A glutamate on a β-strand, two places along from a tyrosine, offers a negative charge beside an aromatic ring. It belongs to our target, the pEK499-p136 HEPN domain-containing protein from Prevotellaceae.

Target sequence: MEIAKEDKVKCFDFLSEFEKTIKPNFGSYNINDDHLSRFLNENKIFLGKTNKADRAKALKSRYYIVFEQTKPCGKDNDVVHHLLRHIRNAIAHGHIIKKGNNKFYIEDMKETGIMTMEGNIAKNEFFLLLEQLKQTRA

Starting nanobody: DVQLQASGGGSVQAGGSLRLSCVASQNRMTKGNAGWYRQVPGSQRERVALIGHDFSPHAGSVEGRFTISRDNAKNSIYLQMNNLKPEDSAVYYCRAGLTLYYWGQGTQVTVSS

Predicted complex (target, then binder):
């Protein structure tokens, strides 16, 4: 089911911000940010890897996104940037679908079909999460 | 060793119907989210249908023409494709699993005008 027009506008704004601000600032985001950690806990959002153990945890969670947290080209791993990149890919490729009235199912994958991100999250919490992730930039 | 076997592809005239089947080698593989995807050369796989909690049988289907279903007793998922169009021509892949996802080998669907 296609997402609503007002939600598409928010997604387009994120794509623009990704190209202008997020992409050039690789290495600047902080997965251990205290504000992000409290937000995730309060909203019962699990962020994890694509391995079997984390997928099992995700299935027990209210909301989740599991994604490849692979090391970037270069030195340091920026887990938040990787999550934002996977979300950009999901939006750009139309891999966000409506689930019921208020939830999104999101996914990203390689051309081979290997899943690099999968998520199940309410749409309001999704857009709030995007803001929280961006605000982890030191 | 763990396999999803897809079948039911073939050639059909525009406006026709096909039913794809995907049989899992283990019964737990069809208990989670399952789906059908399609791919033409040079493109990413496009999701055409998903089944799972809170998904309707028509959710994510192409213009309401595709219906996914599941029969856990037969370890199978199905895709009913109606009113087929030439742009539906692709390799169709099933995906199933719970904590790990598995893909079928694909079955070719060709729709002639």
């Amino acid at each position: 089911m296609e997402i609503a027009k007002e939600d598409k506008v928010k997604c387009f704004d994120f794509l623009s911000e990704f190209e202008k601000t997020i992409k050039p600032n690789f290495g600047s985001y902080n997965i251990n940010d205290d504000h992000l950690s409290r937000f995730l806990n309060e909203n019962k959002i699990f962020l994890g890897k694509t391995n079997k153990a984390d997928r099992a945890k995700a299935l027990k969670s209210r909301y989740y996104i599991v994604f490849e947290q692979t090391k970037p080209c270069g030195k340091d791993n920026d887990v938040v940037h990787h999550l934002l990149r996977h979300i950009r890919n999901a939006i750009a490729h139309g891999h966000i679908i409506k689930k019921g009235n208020n939830k999104f199912y999101i996914e990203d994958m390689k051309e081979t079909g290997i899943m690099t991100m999968e998520g199940n999250i309410a749409k309001n919490e999704f857009f709030l999460l995007l803001e929280q992730l961006k605000q982890t930039r030191a | 060793d763990v396999q999803l076997q897809a079948s039911g592809g073939g050639s059909v005239q525009a406006g026709g119907s096909l039913r794809l089947s995907c049989v899992a080698s283990q019964n737990r593989m069809t208990k989670g989210n399952a789906g059908w995807y399609r791919q033409v050369p040079g493109s990413q796989r496009e999701r055409v249908a998903l089944i799972g909690h809170d998904f309707s049988p028509h959710a994510g289907s192409v213009e309401g023409r595709f219906t996914i279903s599941r029969d856990n007793a037969k370890n199978s998922i199905y895709l009913q494709m109606n009113n087929l169009k030439p742009e539906d021509s692709a390799v169709y892949y099933c995906r199933a699993g719970l904590t790990l996802y598995y893909w079928g080998q694909g079955t070719q669907v060709t729709v002639s005008s």

Numbering is sequential along each chain, with no antibody scheme. Every structure and binding outcome here is computed, and none is measured.

That pair is the target's Glu107 and Tyr105. The binder's CDR3 reaches from them to a target helix bearing Arg55 and Leu59, its CDR2 lies near the target's Lys99, and its framework meets the target's Glu111–Gly113 loop. Each round makes substitutions in the binder, starting from the best design so far.

Problem. The binder's Leu98, Thr99 and Leu100 touch the target's Leu59, Ala56 and Lys52 respectively, and Thr99's backbone hydrogen-bonds to Arg55. Does L98P + T99D + L100S reduce affinity?

Solution. Yes, predicted affinity decreases. The variant has no reliable placement, but a stiffer, less hydrophobic CDR3 may suit the helix poorly.

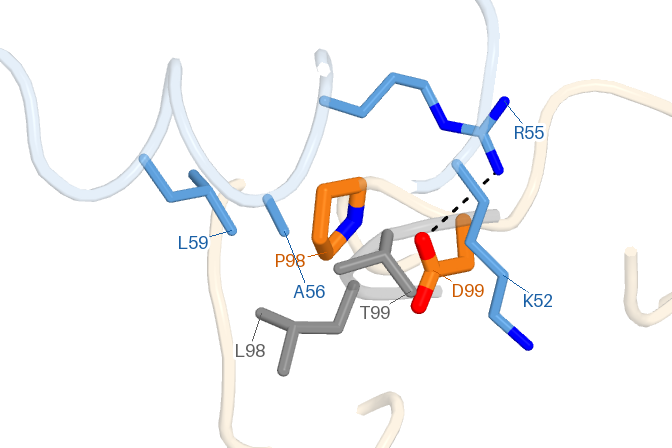
T99D and L98P near Lys52, Arg55, Ala56 and Leu59, with old side chains gray, new ones orange and target residues blue. Throughout, dashed lines are the polar contacts of just the one model drawn; the text goes by what most predictions agree on, which may be fewer bonds.

Problem. The binder's Asn33, in CDR1, grazes the target's Tyr105 and Glu118; His53, in CDR2, has no lasting partner; Leu98 meets Leu59. Is binding preserved, improved or reduced following N33S + H53G + L98F?

Solution. Greatly reduced, the model predicts, with the docking uncertain. The ring might crowd the interface or the glycine loosen CDR2.

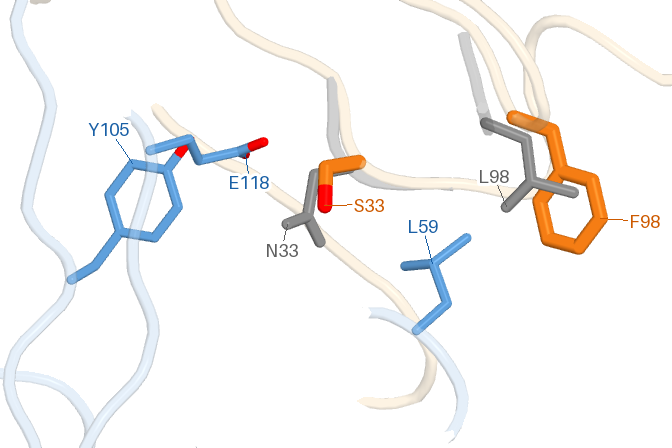
L98F and N33S, laid onto the earlier pose, near the target's Leu59, Tyr105 and Glu118.

Problem. The binder's Asn33 is marginal, and Pro57 in CDR2 makes no regular contact. Following N33A + P57S, how does the binder compare with the best design so far?

Solution. It is predicted to bind worse, in no settled orientation. The old contacts hardly explain this; proline may help shape CDR2.

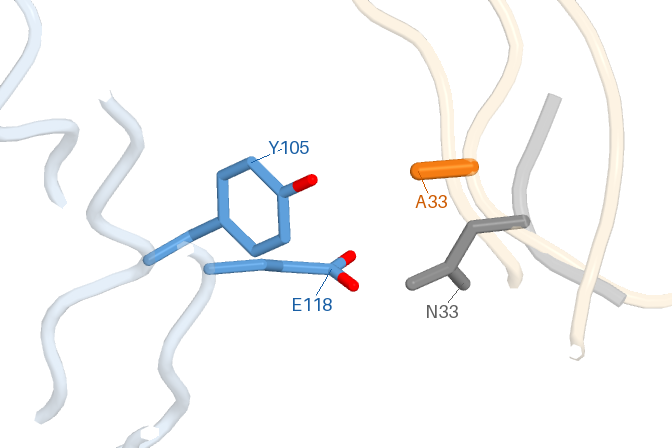
N33A beside the target's Tyr105 and Glu118.

Problem. The binder's Arg95, in CDR3, hydrogen-bonds to the target's Tyr105 and forms a salt bridge with Glu107, while Leu98 rests on Leu59. R95T + L98I: good idea or bad?

Solution. Bad, by prediction: binding drops sharply and the pose is doubtful. Threonine lacks arginine's reach and charge, a likely cause, though isoleucine may contribute.

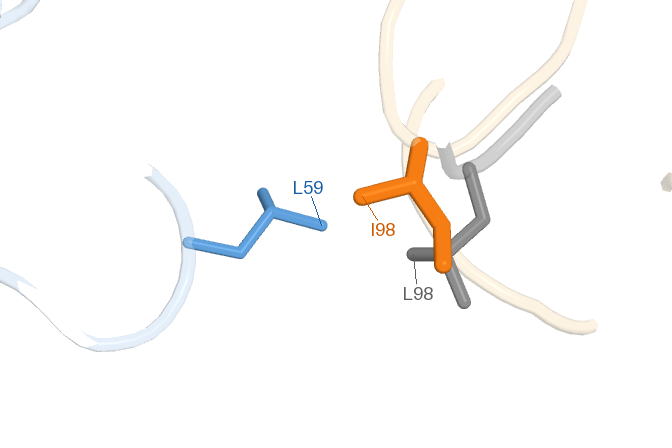
L98I, laid onto the earlier pose, beside the target's Leu59.

Problem. Unlike the peripheral Asn33, the binder's Tyr101 in CDR3 lies against the target's Arg55, Met115 and Glu118, hydrogen-bonding to both charged residues. How does N33A + Y101A fare?

Solution. Worse in the model, which cannot place it securely. Losing both ring and hydroxyl probably matters more than trimming the asparagine.

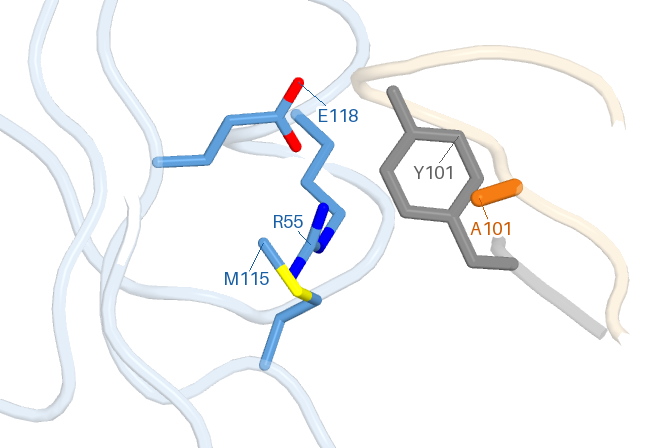
Y101A among the target's Arg55, Met115 and Glu118.

Problem. The binder's Phe55, in CDR2, leans on the target's Lys99 and Tyr105; Arg95 holds Tyr105 and Glu107; Leu98 touches Leu59. Does F55R + R95Y + L98N reduce affinity?

Solution. Yes, computed affinity falls steeply, and no dependable complex emerges. Plausibly the positive charge is misplaced, removed from beside a glutamate and added beside a lysine.

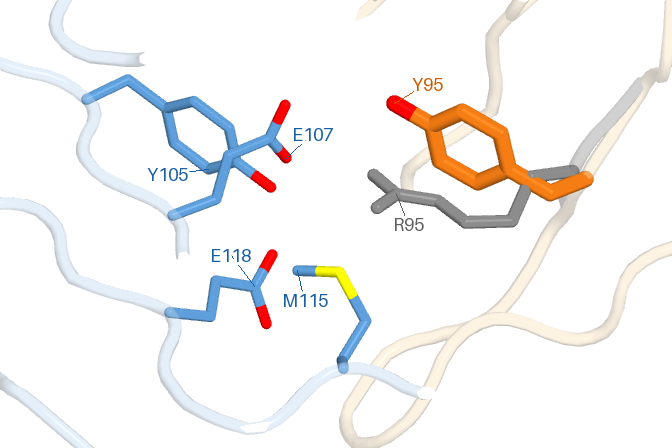
R95Y, laid onto the earlier pose, with the target's Tyr105, Glu107, Met115 and Glu118.

Problem. The binder's Phe55 and Arg95 both contact the target's Tyr105, with Lys99 and Glu107 as their respective other partners. Is binding preserved, improved or reduced following F55Y + R95Y?

Solution. Predicted binding is much reduced, the pose again unresolved. Position 55 stays aromatic and Leu98 is intact, so suspicion falls on the missing arginine.

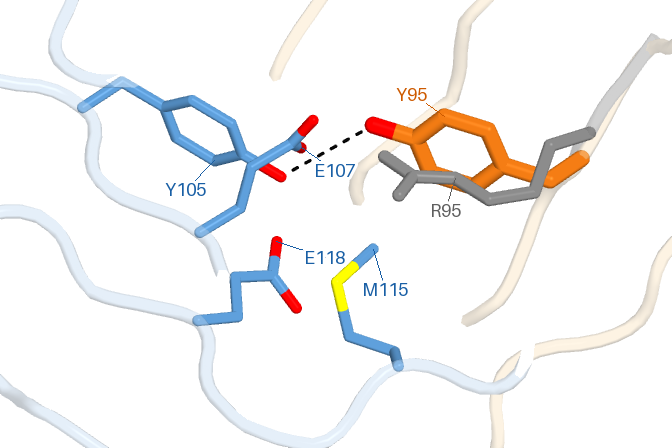
R95Y near the target's Tyr105, Glu107, Met115 and Glu118.

Problem. The binder's Arg95 pairs with the target's Glu107, Thr99 meets Arg55 and Ala56, and Leu100 meets Lys52. Following R95Q + T99G + L100I, how does the binder compare?

Solution. It is expected to bind worse, and its position is unclear. Glutamine can hydrogen-bond but cannot form a salt bridge, and glycine may slacken the loop.

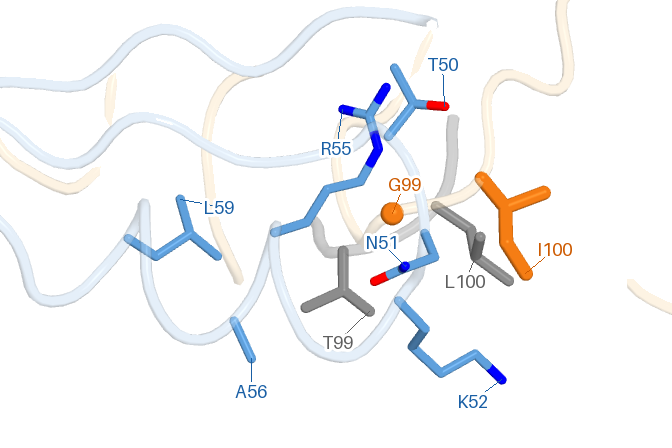
T99G and L100I near the target's Lys52, Arg55, Ala56 and Leu59.

Problem. The binder's Asn33 brushes the target's Tyr105 and Glu118, while Leu98 and Leu100 touch Leu59 and Lys52. N33R + L98Y + L100S: good idea or bad?

Solution. Bad in the model: binding drops a long way, without a trustworthy pose. Two bulkier side chains may be hard to accommodate.

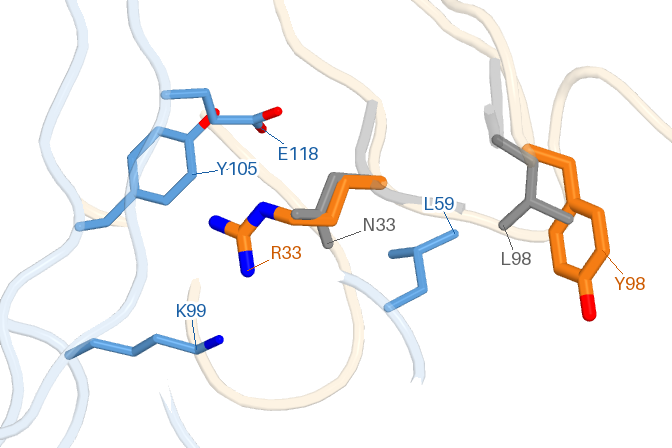
N33R and L98Y, laid onto the earlier pose, near the target's Leu59, Lys99, Tyr105 and Glu118.

Problem. The binder's His53 and Ser56, in CDR2, lack consistent partners, and Leu100 lies on the target's Lys52. How does H53E + S56I + L100Q fare?

Solution. Far better, by prediction, and all three substitutions carry forward. The binder's Ile56 now sits against the target's Gly100, with which the binder's Asp54 gains a backbone-to-backbone hydrogen bond. Glu53 has no stable partner, and Gln100 only skims the target's Arg55. A firmer hold by CDR2 may explain the gain, though no substitution is isolated.

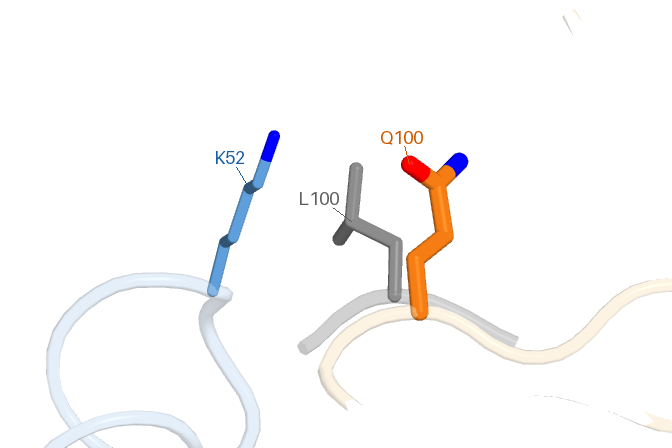
L100Q near the target's Lys52.

Problem. The binder's Arg95 engages the target's Tyr105 and Glu107; Tyr101 contacts Arg55 and Met115 and hydrogen-bonds to Glu118. Does R95Q + Y101F reduce affinity?

Solution. Yes, modelled affinity decreases greatly, and the arrangement becomes uncertain. Similar shapes apparently cannot make up for losing a charge and a hydroxyl facing two glutamates.

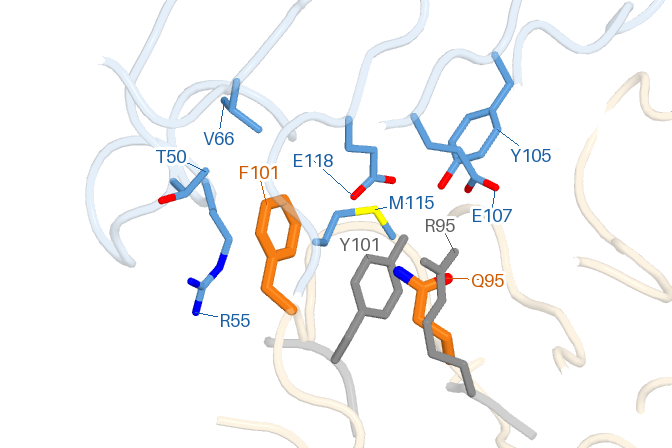
Y101F and R95Q among the target's Arg55, Tyr105, Glu107, Met115 and Glu118.

Problem. The binder's Phe55 contacts the target's Met1, Lys99 and Tyr105, and His58 grazes Met1. Is binding preserved, improved or reduced following F55W + H58L?

Solution. Preserved, the model suggests, so neither is adopted. Trp55 keeps the target's Lys99 and Tyr105, adds Ile97 and hydrogen-bonds to Lys98's backbone; Leu58 still grazes Met1. The binder's Pro57 also reaches Ile97, but its Asp54 loses Lys99 and the Gly100 bond. Gains and losses seem to cancel.

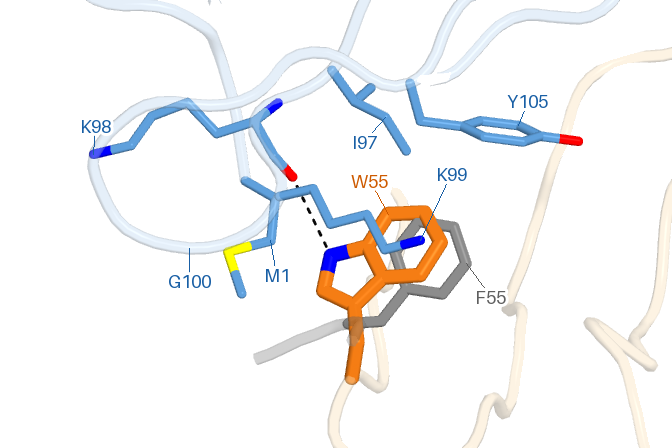
F55W with the target's Met1, Ile97, Lys98, Lys99, Gly100 and Tyr105.

Problem. Neither the binder's Gly32, in CDR1, nor its Pro57 keeps hold of the target. Following G32L + P57S, how does the binder compare?

Solution. It is predicted to bind far worse. Leu32 finds no partner, and Ser57 just brushes the target's Met1 and Ile97. Despite new contacts elsewhere, the binder's Asp54 loses its bond to Gly100, its Arg45 loses His95, and its Phe55 leaves Tyr105. Glycine and proline may support the loop shapes that position those residues.

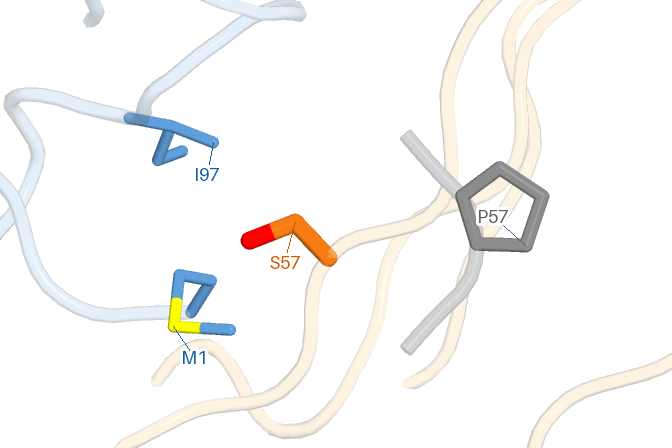
P57S near the target's Met1 and Ile97, with the old binder laid onto the new pose.

Problem. The binder's Asn33 skims the target's Tyr105 and Glu118; Thr99 touches Ala56 and bonds through its backbone to Arg55. N33A + T99L: good idea or bad?

Solution. Good, by prediction: affinity rises greatly, and both carry forward. Leu99 nestles among the target's Arg55, Ala58, Leu59, Tyr64 and Glu118, its backbone hydrogen-bonding to Arg55 and Glu118. The binder's Leu98 gives up Arg55 and Leu59, its framework Gln44 gains bonds to Asp108 and Met109, and Ala33 makes no lasting contact. Leucine filling a partly hydrophobic pocket is the likeliest cause, since N33A also appears in two weaker variants, though alanine could help here.

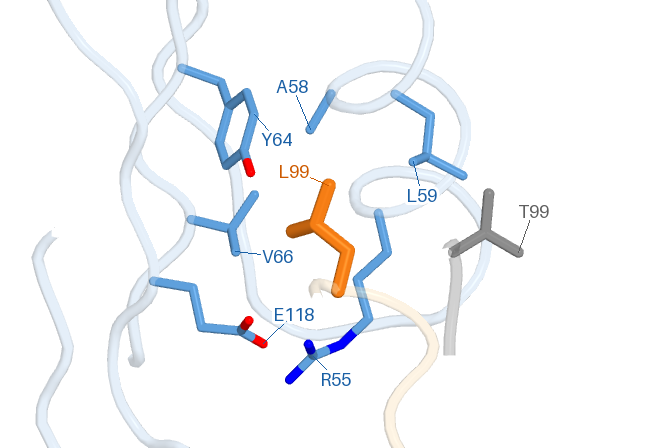
T99L among the target's Arg55, Ala58, Leu59, Tyr64, Val66 and Glu118, with the old binder laid onto the new pose.

Problem. The binder's Leu50 now touches the target's Ile97, and Leu98 touches Tyr105. Arg95 contacts Tyr105 and Met115 and forms salt bridges with Glu107 and Glu118. How does L50V + R95E + L98S fare?

Solution. Far worse in the model, with no convincing placement. A glutamate between two glutamates should be repelled, and shrinking both leucines probably costs packing.

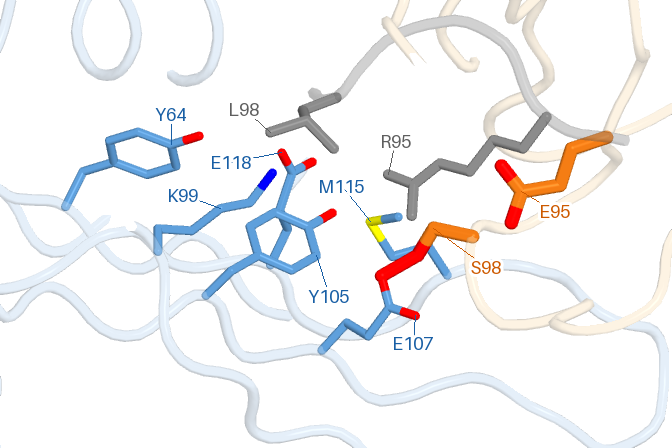
R95E and L98S near the target's Tyr105, Glu107, Met115 and Glu118.

Problem. The binder's Glu53 now forms a salt bridge with the target's Lys99; Tyr101 lies on Met115 and Glu118 and bonds to Met115's backbone. Does E53P + Y101D reduce affinity?

Solution. Yes, predicted affinity falls heavily, leaving the pose in doubt. Proline cannot keep the salt bridge, and aspartate may bring a like charge close to the target's Glu118.

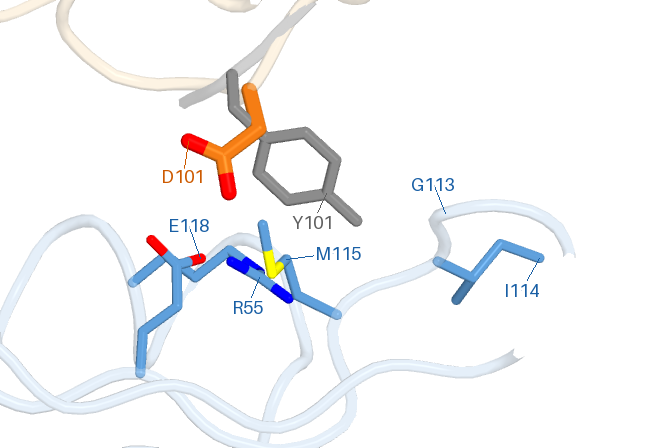
Y101D, laid onto the earlier pose, near the target's Arg55, Gly113, Met115 and Glu118.

The best design overall carries N33A + H53E + S56I + T99L + L100Q. It is predicted to bind far better than the start, with a confidently modelled interface.

Final sequence: DVQLQASGGGSVQAGGSLRLSCVASQNRMTKGAAGWYRQVPGSQRERVALIGEDFIPHAGSVEGRFTISRDNAKNSIYLQMNNLKPEDSAVYYCRAGLLQYYWGQGTQVTVSS

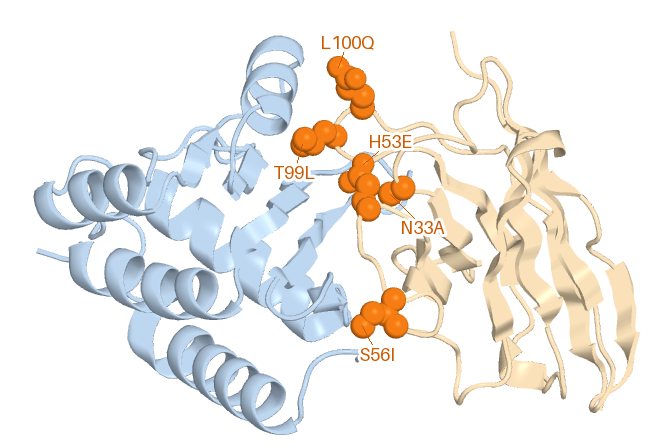
The final complex, target pale blue and binder pale orange, with side chains that differ from the start as orange spheres.

So what does this target want? In CDR3, the predictions favor a long, positive side chain at 95, between the target's Glu107 and Glu118; leucine at 99, in the pocket by Leu59 and Tyr64; and tyrosine at 101, against Met115. In CDR2, they favor an aromatic ring at 55, over the target's Lys99 and Tyr105, with an acid at 53 and a hydrophobic residue at 56 along the Lys98–Gly100 edge. The binder's framework residues Tyr37, Gln39, Gln44, Arg45 and Trp103, never varied, hold the target's Glu107–Met115 stretch.

The predictions disfavor replacing the binder's Arg95, Leu98 or Tyr101, putting acids near the target's glutamates, and disturbing the binder's Pro57 or Gly32, which may shape loops without touching the target. Because every round combines substitutions, each of these single-position preferences remains an inference.